The starting design is a 75-residue minibinder that lays its first helix and a short strand against bacterial large ribosomal subunit protein uL23.

Target sequence: MAQHLRTPQDVVEKFWFTERTNMLQEDEGRYAFKVDLRANKAQIKNAIESIFKVKVDNVRVMNVPGKIRRVRVRAGSTPHWKKAIVKLKPGYTIEF

Starting design: PSRVERKIATTRYILRMIRWARRNGFLIYPEPEAEPPGDYGDYAPDSPEYLRWLDREERRMRRRLRRLLRELAAQ

In silico complex, binder last:
């Protein structure tokens, strides 16, 4: 189980960016990510610090239920996923 | 900064993020209404479907940027 979470990219799957989350980033230093379901807060912190070369103040996690999707003639659902809200220490931003 | 100026800055940030994600093989959601088609677990960062979606989003953001710059110049 821990083997497939060996790289930071194994832990952090997607950067979740919206116009609303951009305001949180500018005002509060908080960034949203989709992360591996098996990842804990410490693994998420280490992965973000490694990928983006920043320092993380705290990590909050939440499980997000899958959406109901119409697949052919019946409903299916997308897999649930884990969202992480990462607050950076003062003076750090994620720049591209 | 004005509302238009903030939107310009946001749009430029999104464009940089798109280019970075393409370069680094990273999955992103640049806007909420722009979710890629399919299930969240279906994409790989190098998949043709994701890359086509990313190209489409980049073009959309460039059009948005041009519109916003015209709006700013008209003020």
């Amino acid at each position: 189980m821990a083997q497939h979470l060996r790289t930071p990219q194994d832990v952090v799957e997607k950067f979740w960016f919206t116009e609303r989350t951009n305001m949180l980033q500018e005002d509060e230093g908080r960034y949203a990510f989709k992360v591996d379901l098996r990842a804990n807060k410490a693994q998420i912190k280490n992965a973000i610090e490694s990928i983006f070369k920043v320092k993380v103040d705290n990590v909050r996690v939440m499980n997000v239920p899958g959406k109901i999707r119409r697949v052919r003639v019946r409903a299916g659902s997308t897999p649930h996923w884990k969202k992480a809200i990462v607050k950076l220490k003062p003076g750090y931003t994620i720049e591209f | 900064p004005s509302r238009v100026e903030r939107k310009i800055a946001t749009t430029r940030y999104i464009l940089r993020m798109i280019r970075w994600a393409r370069r680094n093989g990273f999955l992103i959601y640049p806007e909420p209404e722009a979710e890629p088609p399919g299930d969240y677990g279906d994409y790989a960062p190098d998949s043709p479907e994701y890359l086509r979606w990313l190209d489409r989003e980049e073009r959309r953001m460039r059009r948005r940027l041009r519109r916003l710059l015209r709006e700013l110049a008209a003020q």

The binder's helix rests on a largely aromatic patch formed by target F15, F17, I51, F52 and F96. Beside it, binder L27, Y29 and E31 pair with a target strand through backbone hydrogen bonds. Every structure and outcome here is computed, and none is measured in a laboratory. Each swap is made in the binder and judged against the running best, initially the starting design.

## Mutant 1: I14->S

Binder I14, in the first helix, rests against target F17. What happens to binding with I14->S?

Prediction: It likely stays put. The serine still touches F17 and hydrogen-bonds to target N22, while binder I18 also reaches F17. These additions may offset the smaller side chain.

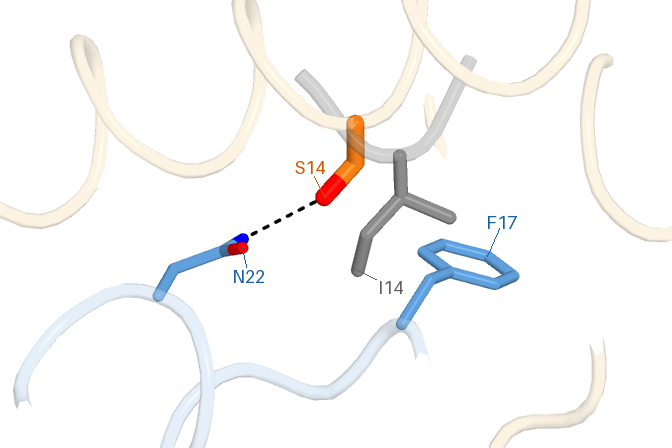
I14->S beside target F17 and N22, with the old side chain gray, the new one orange and target residues blue. Here and below, any dashes link polar atoms that lie close in one sampled model; some don't hold up in repeat predictions, and the text doesn't count them.

## Mutant 2: L27->Y

Binder loop residue L27 leans on target K14 and shares a backbone hydrogen bond with target F15. Does L27->Y hold on as well as the running best?

Prediction: No, it likely holds on less well. No reliable pose emerges, so the new contacts are unknown. The bulky ring may fit poorly beside the paired strands.

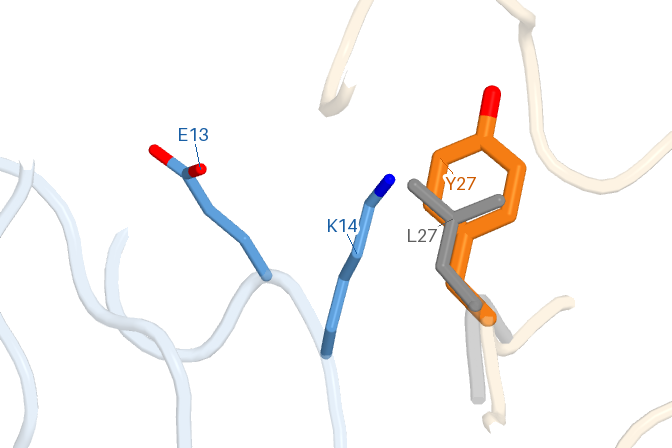
L27->Y near target E13 and K14.

## Mutant 3: L27->P

L27->P replaces the same leucine, which meets target K14 and F15. Is this a gain, a loss or neutral for binding?

Prediction: Neutral. The mutant's placement is uncertain, so contacts cannot explain why proline, with its constrained backbone, seems tolerated.

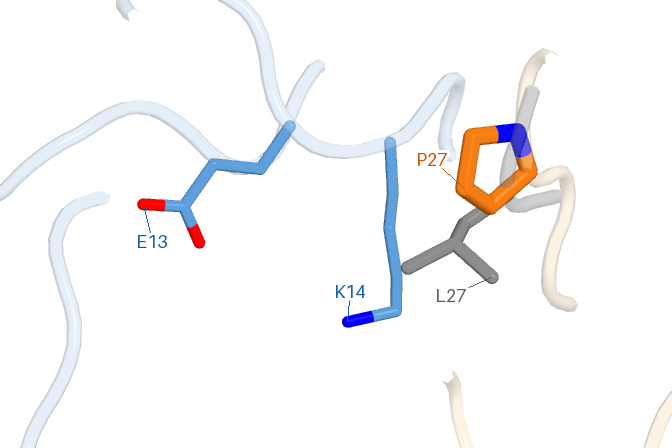
L27->P near target E13 and K14.

## Mutant 4: Y40->W

Binder Y40 lies in a loop and makes no lasting target contact. What does Y40->W do to binding?

Prediction: Probably little. Tryptophan finds no steady partner either, which may be why the larger ring adds nothing.

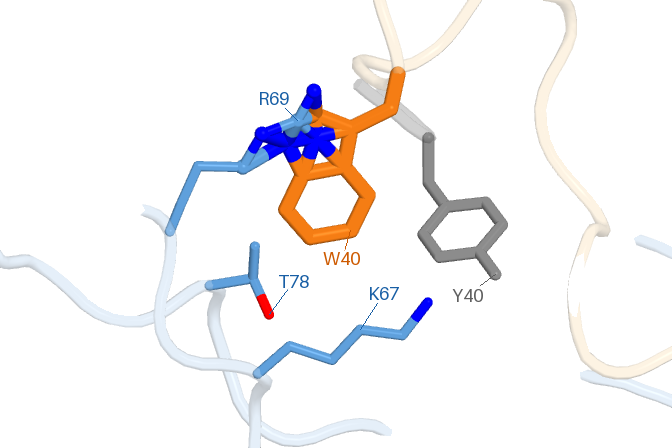
Y40->W with target K67, R69 and T78, the old binder overlaid on the new pose.

## Mutant 5: L27->K

L27->K puts a positive charge where leucine touches target K14. Does the mutant keep its grip?

Prediction: Yes, it is expected to hold just as well. Lysine gives up the K14 contact but keeps the backbone bond to target F15, suggesting that leucine's packing is dispensable, even though tyrosine is a poor substitute.

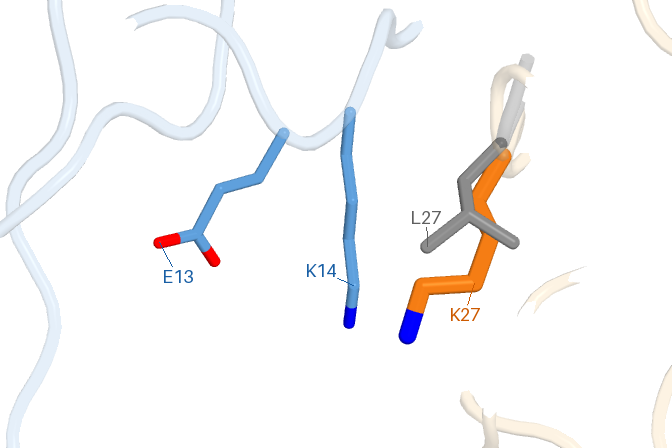
L27->K near target E13 and K14.

## Mutant 6: Y13->N

Binder Y13, in the first helix, lies against target F17 and F96 and hydrogen-bonds to the backbone of target I94. Is Y13->N a gain, a loss or neutral?

Prediction: Loss. The complex cannot be modelled with confidence. Asparagine can form hydrogen bonds, but it is probably too short to reach I94 and has no ring to cover the phenylalanines.

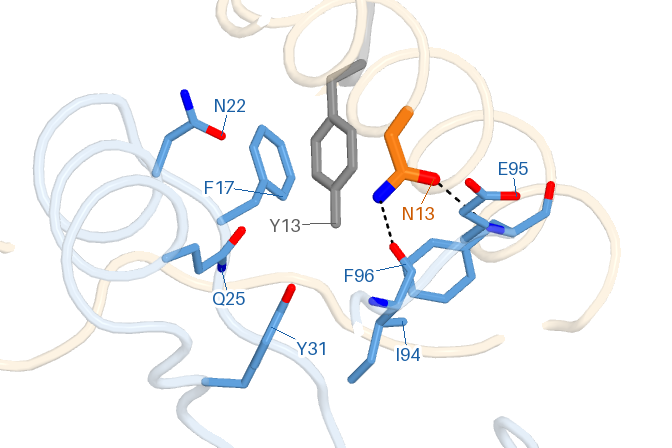
Y13->N among target residues including F17, I94 and F96.

## Mutant 7: R16->L

On the same helix, binder R16 presses against target F96. What happens to binding with R16->L?

Prediction: It likely goes down, and there is no dependable pose to inspect. Arginine's long chain and flat, charged tip can lie along an aromatic ring, an arrangement that shorter leucine may be unable to match.

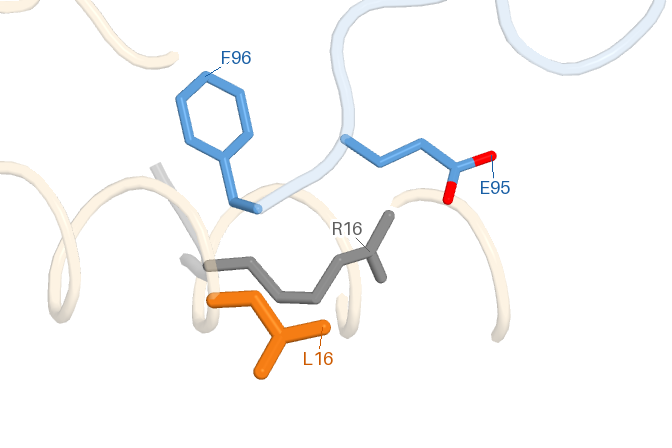
R16->L beside target E95 and F96.

## Mutant 8: W20->R

Binder helix residue W20 nestles against target I51, F52 and F96. Does W20->R hold on as well as before?

Prediction: No, its hold is expected to weaken. The new contacts are unresolved, but a flexible, charged side chain plausibly suits this oily patch less than a broad ring does.

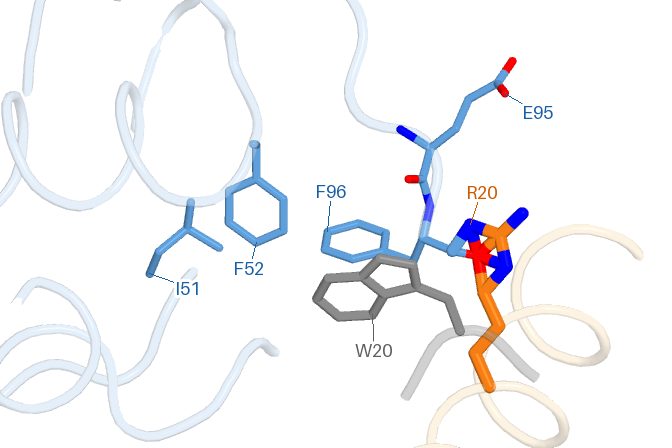
W20->R with target I51, F52, E95 and F96.

## Mutant 9: I14->H

I14->H gives the binder a polar ring where isoleucine touches target F17. Is it a gain, a loss or neutral?

Prediction: Neutral. Histidine keeps the F17 contact. Together with the serine mutant, this suggests that the position does not need a strongly hydrophobic residue.

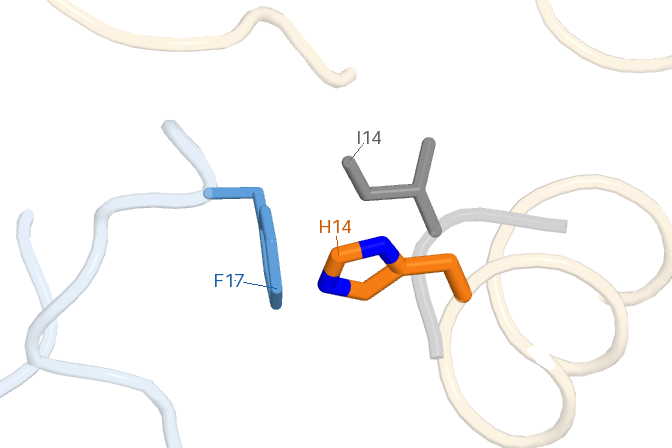
I14->H beside target F17.

## Mutant 10: I28->G

Binder I28, in the pairing strand, sits against target F15. How does binding respond to I28->G?

Prediction: It likely falls. No trustworthy pose is available, but glycine removes the side chain and loosens the backbone, and either change could undermine the strand pairing.

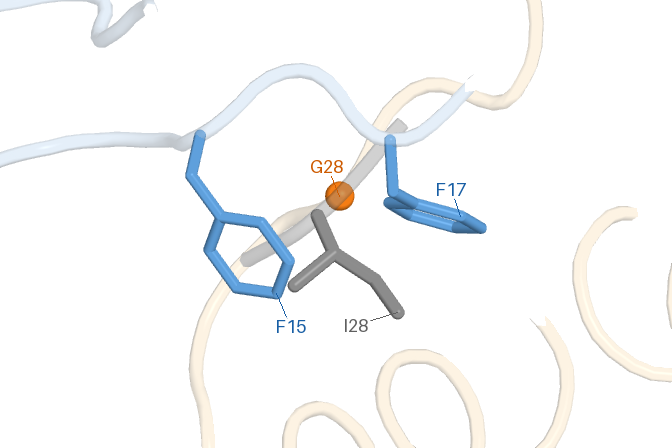
I28->G near target F15 and F17.

## Mutant 11: Y13->V

Y13->V replaces the binder tyrosine that meets target F17, I94 and F96 with a small hydrophobic residue. Does the mutant hold on as firmly?

Prediction: No, probably less firmly, and its position on the target is unclear. Since valine and asparagine both fall short, tyrosine's ring and reach seem to matter more than polarity or greasiness alone.

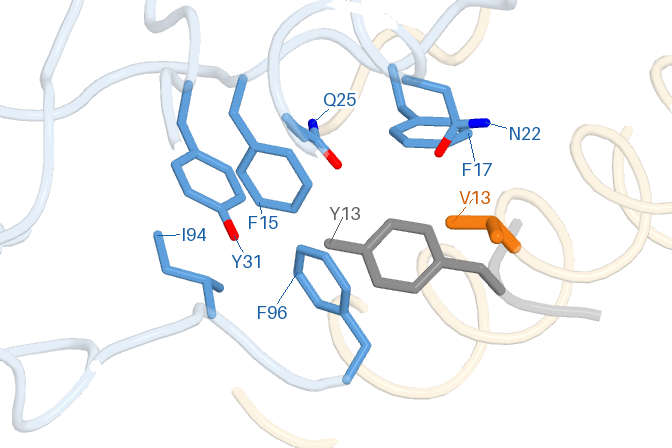
Y13->V among target residues including F15, F17, I94 and F96.

## Mutant 12: D39->Y

The running best is still the starting design, whose loop residue D39 has no stable target contact. Is D39->Y a gain, a loss or neutral?

Prediction: Gain. The tyrosine makes no stable contact either, though binder F26 now reaches target F52. The effect may be indirect, since contacts at the swapped position do not explain it. D39->Y is carried forward in the new running best.

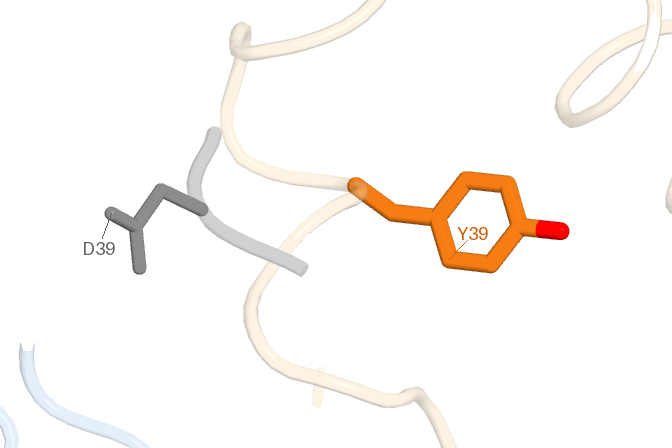
D39->Y, with the old binder overlaid on the new pose and no target residue near enough to draw.

## Mutant 13: A34->G

Binder A34, in the loop after the strand, has no regular partner on the target. What happens to binding when A34->G is added?

Prediction: It likely stays level. Glycine only grazes target K67, and binder D42 gains a salt bridge to target K14. A looser loop might offset that attraction. The swap is not kept.

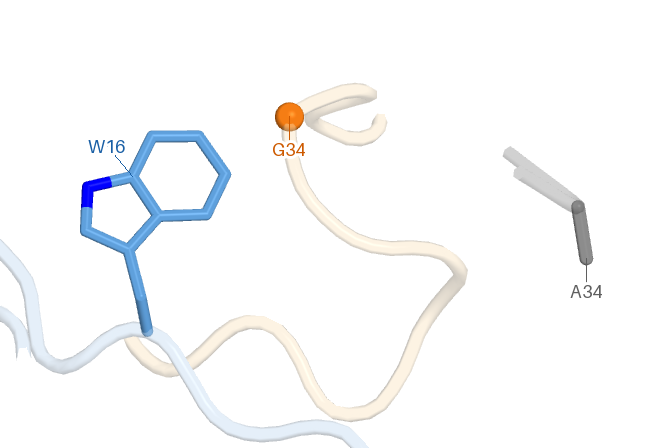
A34->G with target W16, the old binder overlaid on the new pose.

## Mutant 14: G41->V

Binder loop residue G41 just brushes target K14. Does G41->V hold on as well as the running best?

Prediction: Yes, likely about as well. Valine has no persistent contact, while binder D42 forms salt bridges with target K14 and K34. Such pairs may add little when water competes for the charges. The running best is unchanged.

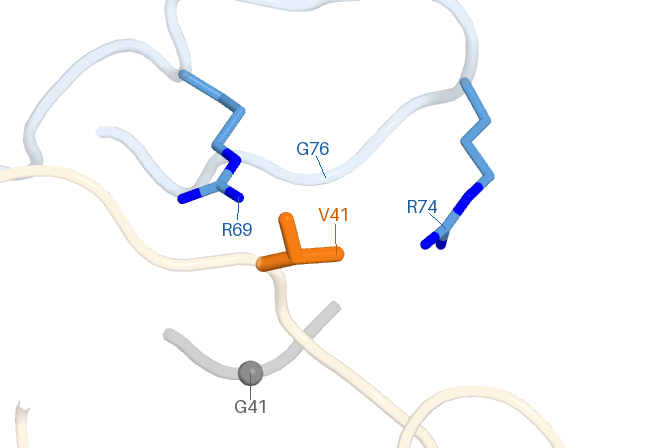
G41->V with target R69, R74 and G76, the old binder overlaid on the new pose.

## Mutant 15: R16->T

R16->T puts a short polar residue where the binder's arginine meets target F96. Is it a gain, a loss or neutral?

Prediction: Loss, with no well-defined pose. Like leucine, threonine lacks arginine's length and charge, so both mutants may suffer from a poorer contact with F96.

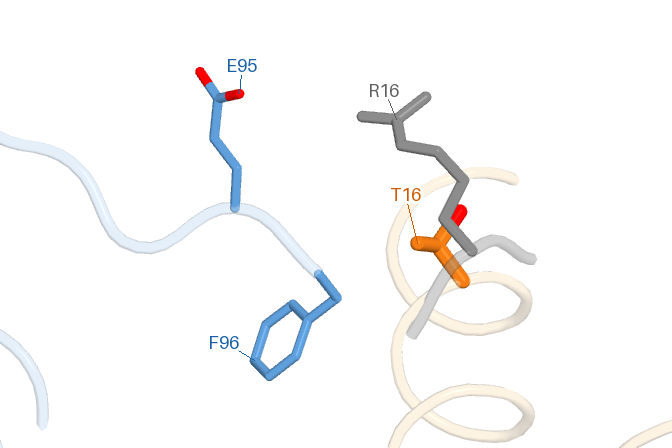
R16->T beside target E95 and F96.

## Mutant 16: P30->I

Binder P30, within the pairing strand, makes only glancing contact with target F17 and T18. What happens to binding with P30->I?

Prediction: It likely goes up by a large margin. Isoleucine merely skims F17, and binder I14 gains a contact with target E19, which hardly explains so large a change. The backbone may be responsible, because proline tends to disrupt strands and isoleucine favors them. P30->I joins D39->Y in the running best.

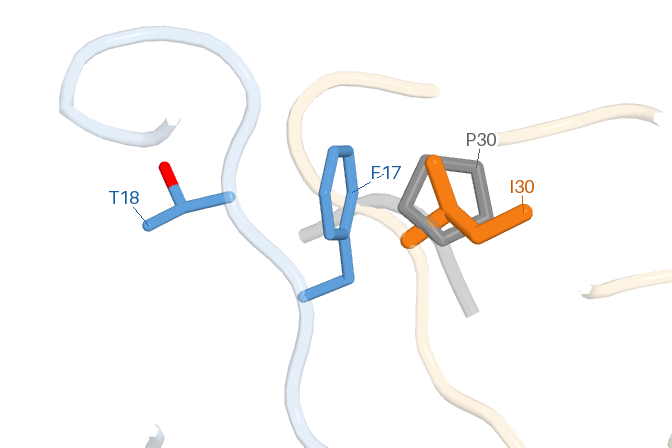
P30->I beside target F17 and T18.

## Mutant 17: P32->L

Binder P32, just past the strand, touches target T18 in the starting design but has no steady contact in the running best. Does P32->L hold on as well?

Prediction: Yes, and likely even better. Leucine settles against target E19, and binder T10 reaches target F17. Meanwhile, binder I14 loses its contact with E19, and binder R64 its salt bridge to it. Leucine's packing along the glutamate's carbon chain, perhaps helped by a freer backbone, may outweigh those losses. The swap is kept.

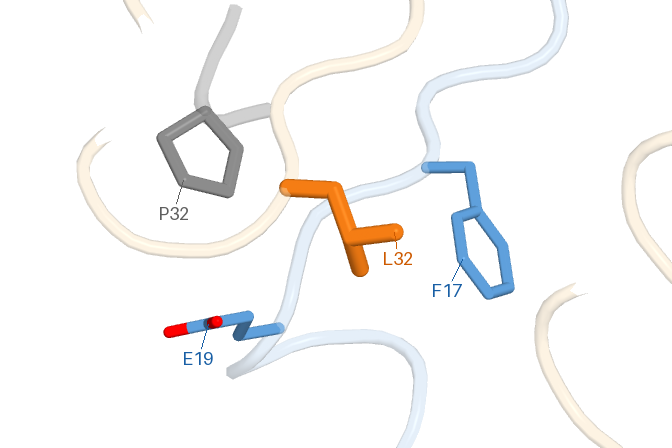
P32->L near target F17 and E19.

## What the target wants

The overall best design combines D39->Y, P30->I and P32->L. It is predicted to bind far better than the starting design, with a confidently modelled interface.

Final design: PSRVERKIATTRYILRMIRWARRNGFLIYIELEAEPPGYYGDYAPDSPEYLRWLDREERRMRRRLRRLLRELAAQ

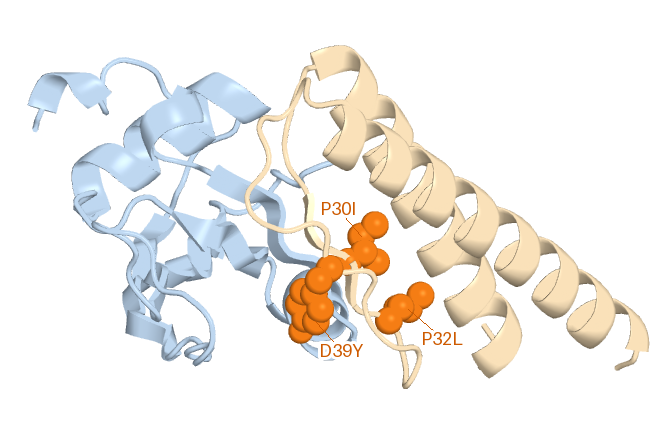
The final complex, with the target pale blue, the binder pale orange and the side chains changed by D39->Y, P30->I and P32->L as orange spheres.

The predictions favor a helix that covers the target's aromatic patch with large side chains. Binder Y13 supplies a ring for target F17 and F96, plus hydrogen bonds to target Q25 and I94. Binder R16 offers a long, charged side chain to F96, and binder W20 a broad ring to target I51, F52 and F96. Binder M17 and F26 also cover this patch, though neither is varied here.

They also favor a regular strand whose backbone pairs with target F15, F17 and E19. In the binder, that means isoleucine at 28 and 30, followed by leucine at 32. Tyrosine is preferred to aspartate at binder position 39, for reasons that remain unclear.

Binder position 14 tolerates serine or histidine, and 27 tolerates lysine or proline. The predictions argue against shorter side chains at binder positions 13 and 16, arginine at 20, tyrosine at 27, glycine at 28, and proline at 30 or 32.